The target is an N-acetyltransferase from Staphylococcaceae: MVEVKHSNHKFYVGESEDHVDAYMSYVPSGKQRIIIDHTEVGESLQGQGVGKQLVKAAVEYARENDLKILATCPFAKGVLEKTTEYHDVYQK

The starting design is a 66-residue minibinder: HLEIYFDYDKKNNEYIIIFIFYEEGRDSTWLIIVLFKIINGKIKDPYIEIYEKFKDGSYKKKTIIL

The site lies across several target strands and neighboring loops. The target's V27, P28, I35 and L70 offer nonpolar surface, alongside polar S25 and S29 and charged R33 and D37. The binder initially covers target I35 and L70 with its first three strands, while its fifth strand reaches target S25 to G30, R33 and D37. All structures and outcomes here are computed, so each verdict reflects a predicted interface rather than a measured affinity. Each trial modifies the best design so far, called the template.

What happens when the binder receives I33W in strand 3 and E49M in strand 5?

Predicted binding is far weaker, and the starting design remains the template. Binder I33 rests against target I35, while binder E49 hydrogen-bonds to target S29 and the G30 backbone. The variant cannot be placed reliably, so its contacts are unknown. Tryptophan may be too bulky, and methionine cannot reproduce glutamate's hydrogen bonds, but either substitution could be responsible.

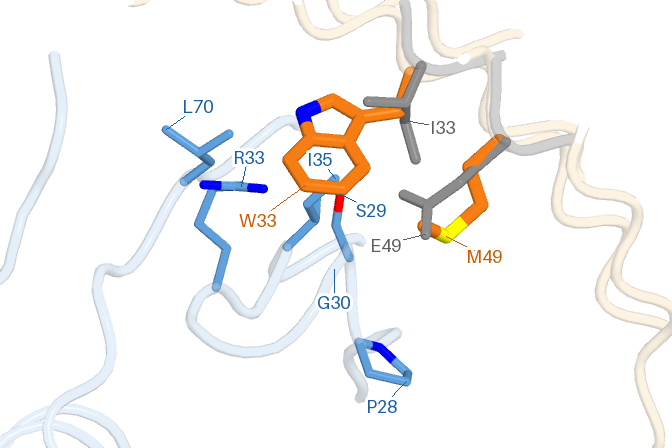
I33W and E49M are overlaid on the earlier pose, with old side chains gray, new ones orange, and target residues including S29, G30 and I35 blue. In every panel, a dashed line is a polar contact in that particular model; the text goes by what most predictions agree on, which may be fewer bonds.

How does the binder fare with Y51F and K53R, both in strand 5?

It is a better predicted binder and becomes the template. Lacking the hydroxyl, binder F51 gives up a hydrogen bond to the target's P28 backbone but stays against V27. Binder R53 preserves the salt bridge to target D37 and hydrogen-bonds to the Y26 backbone in place of S25. Arginine's broad charged group may suit linking an acid to a backbone carbonyl, although the two substitutions are not separated here.

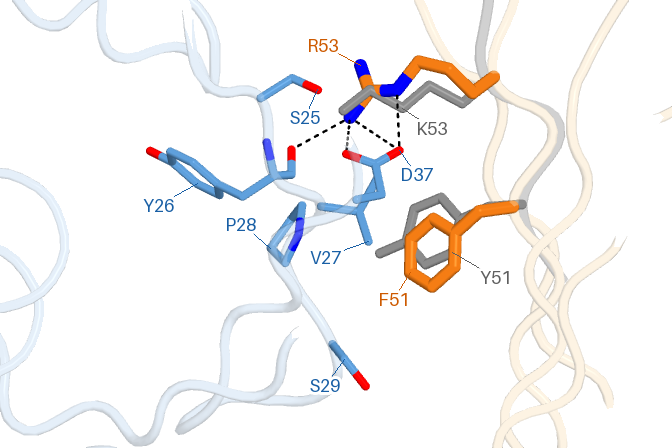
Y51F and K53R appear with target residues S25 to S29 and D37.

What follows from E3Q in strand 1 together with L31F in strand 3?

Predicted affinity is lower, so neither is kept. Binder E3 forms a salt bridge with target K77, whereas neutral Q3 lies against target T72. Binder residue 31 moves from target I35 to D37 and T72. The lost charge pair or the rearranged packing may outweigh the contacts that binder Y5, I18 and I20 gain.

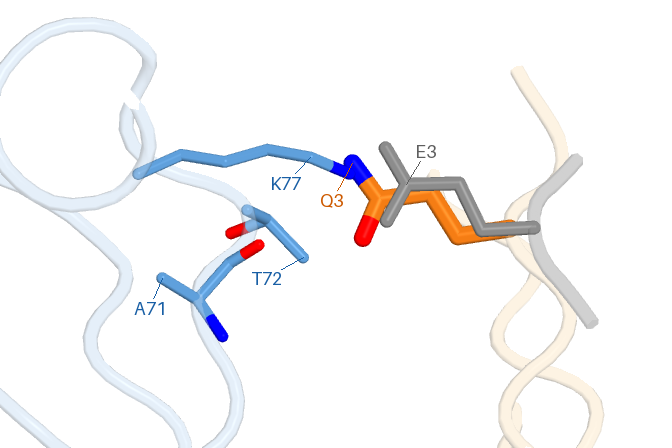
E3Q is shown near target A71, T72 and K77.

Suppose the binder takes two tyrosines, K11Y in a loop and L31Y in strand 3. What is the result?

This is a poorer predicted binder, and the template stands. Binder residue 11 exchanges a salt bridge with target D66 for contact with Q32, and binder residue 31 leaves target I35 for D37 and T72. Because binder K10 takes over the pairing with target D66, a missing salt bridge is an incomplete explanation.

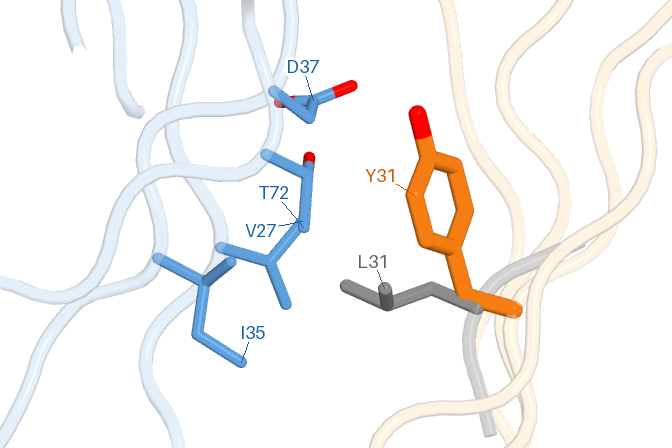
L31Y is drawn with target V27, I35, D37 and T72.

Do F6L in strand 1 and K62E in strand 6 alter the prediction?

Predicted affinity is about the same, and the template is retained. Binder residue 6 hydrogen-bonds to target Q91 through its own backbone, which leucine supplies just as phenylalanine does. Binder residue 62 has no lasting target contact with either charge.

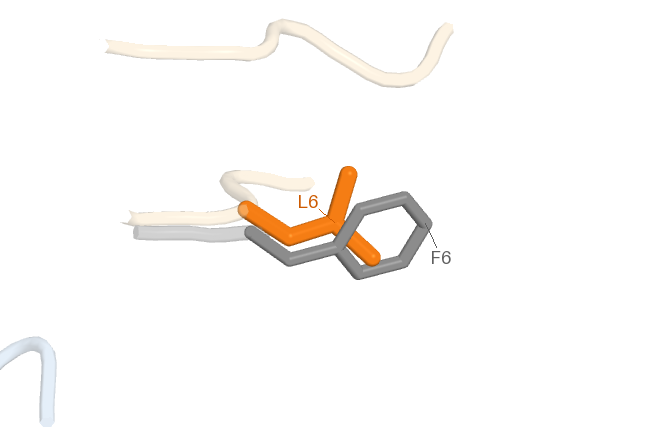
F6L is shown with no target residue close enough to draw.

What does Y47R, in strand 5, do on its own?

It weakens predicted binding and is set aside. Binder Y47 only grazes target G30 and R33, but its replacement puts a positive charge near that same arginine, making repulsion a likely cause. The pose also shifts, parting binder E3 from target K77 and moving binder Y5 from target L70 and Q91 to T72.

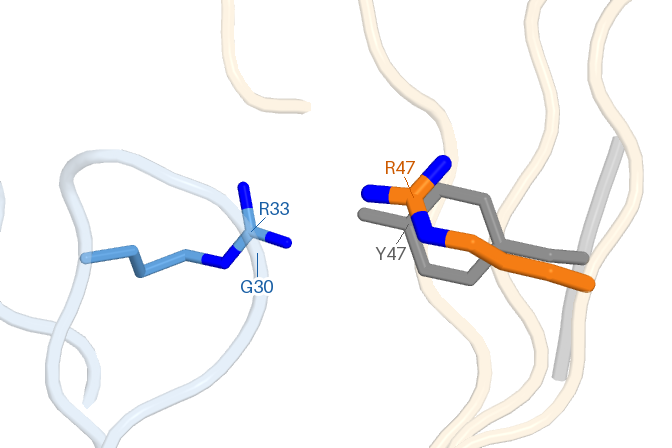
Y47R appears beside target G30 and R33.

And what does I16S, in strand 2, do on its own?

Predicted affinity is higher, and this variant becomes the template. Binder I16 has no consistent partner, whereas S16 hydrogen-bonds to target R33. The pose shifts, and binder D7 gains salt bridges to target R33 and K68. Binder E3 and Y5 lose the same contacts as with Y47R, so those losses alone do not decide the outcome. A small hydroxyl side chain and a nearby acid seem to give target R33 favorable surroundings.

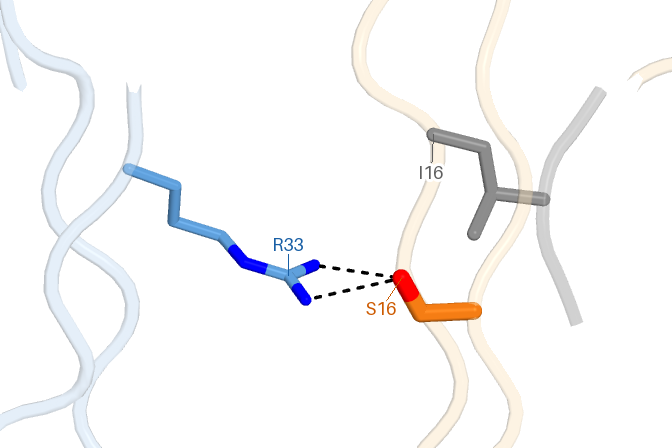
I16S is shown with target R33, the old binder overlaid on the new pose.

How much do E14D in strand 2 and L31I in strand 3 matter?

Together they make a poorer predicted binder and are dropped. Binder E14 hydrogen-bonds to the backbone of target K31, but D14, one carbon shorter, hardly reaches that residue. Binder I31 sits more closely against target V27 and D37 than leucine does. The shortened acid is therefore the more plausible cause, though it is not tested alone.

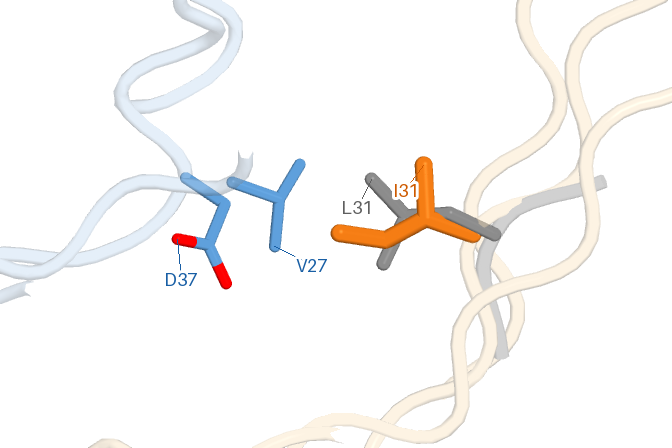
L31I is drawn next to target V27 and D37.

What comes of pairing I20N in strand 2 with R53K in strand 5?

Predicted binding is essentially unchanged, so the template keeps I20 and R53. Binder N20 loosens the contact with target T72. Binder K53 retains the salt bridge to target D37, lies against V27, and hydrogen-bonds to S25 instead of the Y26 backbone. This suggests that positive charge matters more here than which residue carries it.

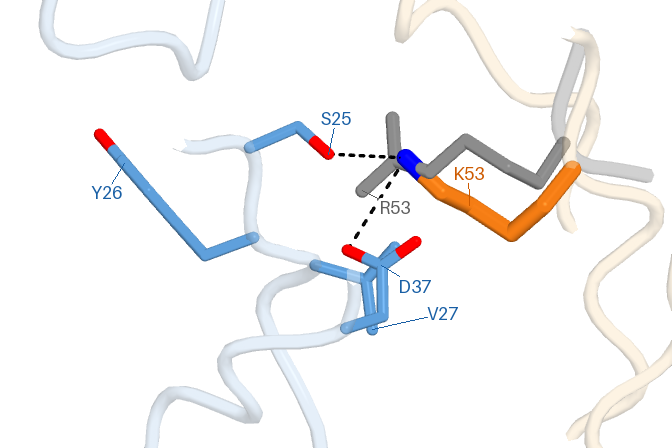
R53K appears with target S25, Y26, V27 and D37.

Where do the loop substitution N12Y and the strand 2 substitution E14D leave the design?

They leave it with lower predicted affinity, and the template is unchanged. Binder N12 touches target K31 and hydrogen-bonds to Q32, while binder E14 holds the target's K31 backbone. Neither replacement maintains a contact. The pose shifts, restoring the salt bridge from binder E3 to target K77 but breaking the one from binder D7 to target R33. The original polar pair may help anchor the binder to this target loop.

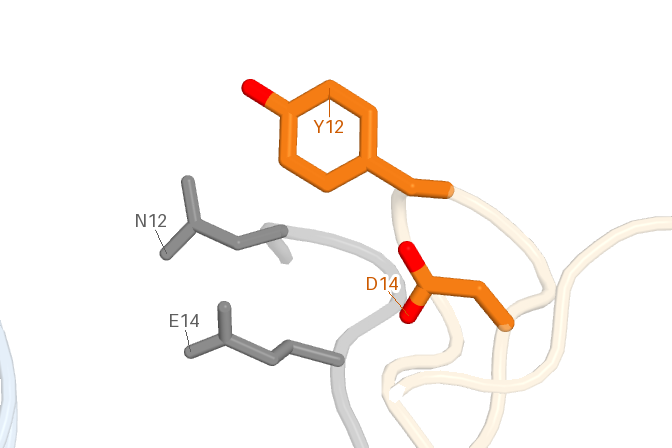
N12Y and E14D are shown with the old binder overlaid on the new pose and no target residue near enough to draw.

What if a loop loses a proline through P46A while strand 6 gains one through K61P?

Predicted binding is weaker, and both are discarded. Binder residue 46 has no persistent target contact in either form. Binder K61 hydrogen-bonds to the target's P28 backbone, a link that proline loses, and binder F51 also comes away from target S29. Proline lacks a backbone NH and may disturb the strand, although P46A could contribute by changing the loop.

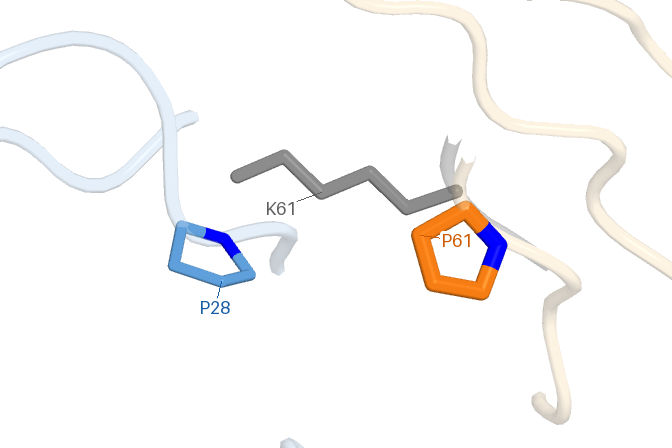
K61P is drawn with target P28.

How does strand 1 respond to Y5Q and Y8W?

The variant is a comparable predicted binder and is not carried forward. Binder Y5 leans on target T72, while Q5 only brushes target A71, T72 and K77, so the ring seems dispensable in this pose. Binder residue 8 hydrogen-bonds to target K68 through its own backbone, and tryptophan preserves that bond.

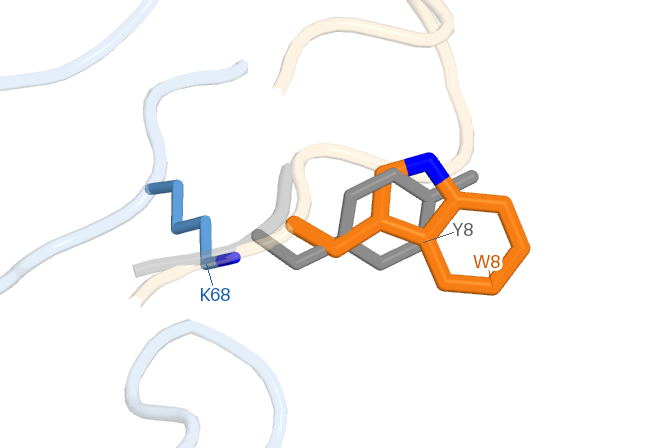
Y8W appears alongside target K68.

What is the effect of E14P in strand 2 combined with F51W in strand 5?

Predicted affinity is far lower, so the template stays. Binder P14 loses the hydrogen bond to the target's K31 backbone. Binder W51 still covers target V27 and P28 but trades S29 for H9. The pose shifts, breaking the backbone hydrogen bond from binder Y8 to target K68. Proline may distort the strand, or the larger ring may displace the binder, and this trial cannot distinguish the two.

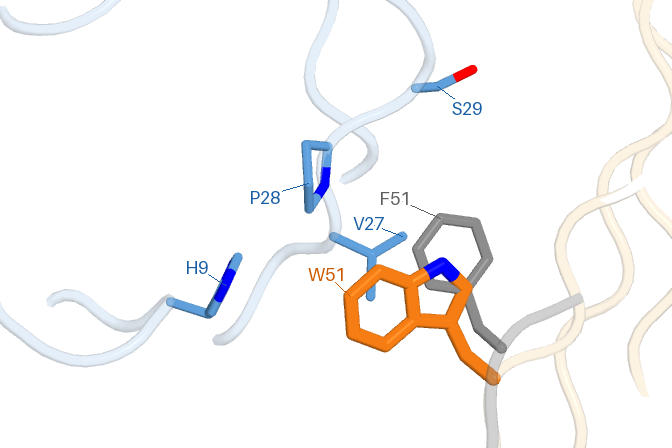
F51W is shown among target H9, V27, P28 and S29.

Does predicted binding change with D7Q in strand 1 and K55T in a loop?

Predicted binding becomes weaker, and neither substitution is adopted. Binder D7 forms salt bridges with target R33 and K68. Glutamine still hydrogen-bonds to the arginine and touches the lysine, but offers no countercharge. Binder residues 55 and 8 also lose their backbone hydrogen bonds to target Y23 and K68, respectively. Removing the acid probably contributes, though its share is uncertain.

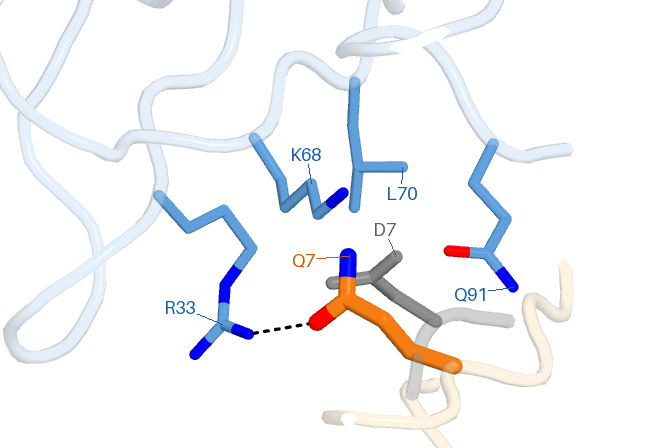
D7Q is drawn with target R33, K68, L70 and Q91, the old binder overlaid on the new pose.

What results when strand 3 carries both L31F and I33T?

The result is a better predicted binder, which becomes the template. Binder L31 and I33 only skim the target. In their place, F31 settles against target V27, I35 and D37, and T33 hydrogen-bonds to target S29. The ring appears to fill loosely packed space while the hydroxyl finds a polar partner. L31F accompanies lower predicted affinity in the trial with E3Q, where it misses target I35, so its value may depend on the pose or the accompanying substitution.

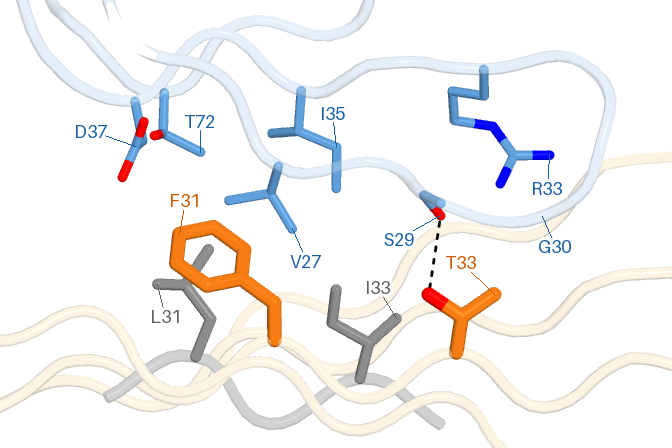
L31F and I33T appear with target residues including V27, S29, I35 and D37.

How do F54Y in strand 5 and Y59E in strand 6 compare with the template?

Predicted affinity stays about level, and the template is kept. Neither ring at binder position 54 engages the target consistently. Binder Y59 rests on target H9, whereas E59 hydrogen-bonds to it, so one kind of contact may compensate for the other.

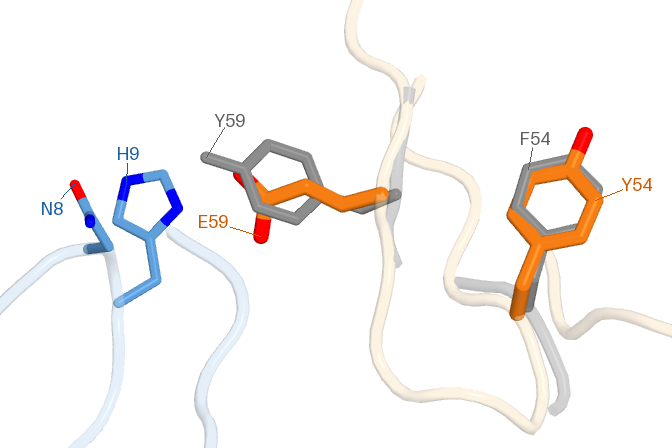
Y59E and F54Y are shown with target N8 and H9.

The best design overall carries I16S, L31F, I33T, Y51F and K53R. It is a far better predicted binder than the starting design, and its interface is modelled with confidence.

Its sequence is: HLEIYFDYDKKNNEYSIIFIFYEEGRDSTWFITVLFKIINGKIKDPYIEIFERFKDGSYKKKTIIL

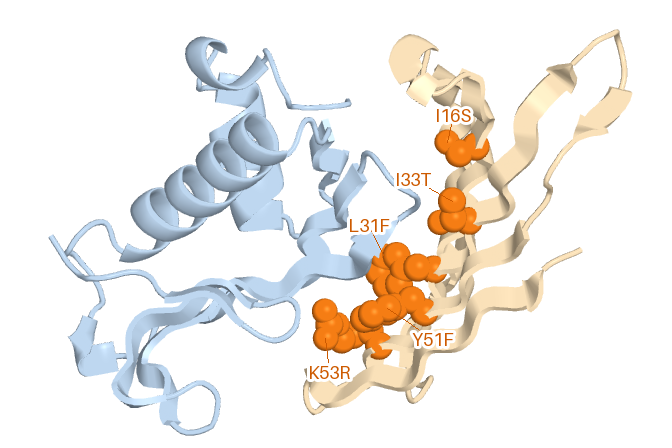
The whole final complex has the target in pale blue and the binder in pale orange, with side chains that differ from the start as orange spheres.

Around the target's K31, Q32, R33 and K68, the predictions favor acidic and small polar side chains. Binder D7 pairs with target R33 and K68, binder S16 hydrogen-bonds to target R33, and binder E14 forms a salt bridge with target K31 in the final model. Of the retained substitutions, only I16S is shown to help by itself.

Across the target's V27, P28 and I35, the predictions favor phenylalanine at binder positions 31 and 51, bordered by polar contacts: binder T33 to target S29, binder E49 to the target's G30 backbone, and a positive residue at binder position 53 to target D37. Binder positions 6, 8, 54, 59 and 62 appear more tolerant.

The predictions argue against a positive charge at binder position 47, beside target R33. With less certainty, because the substitutions come in pairs, they also disfavor neutralizing binder D7, shortening E14, placing proline in the contacting strands, or putting tryptophan at binder position 33 or 51.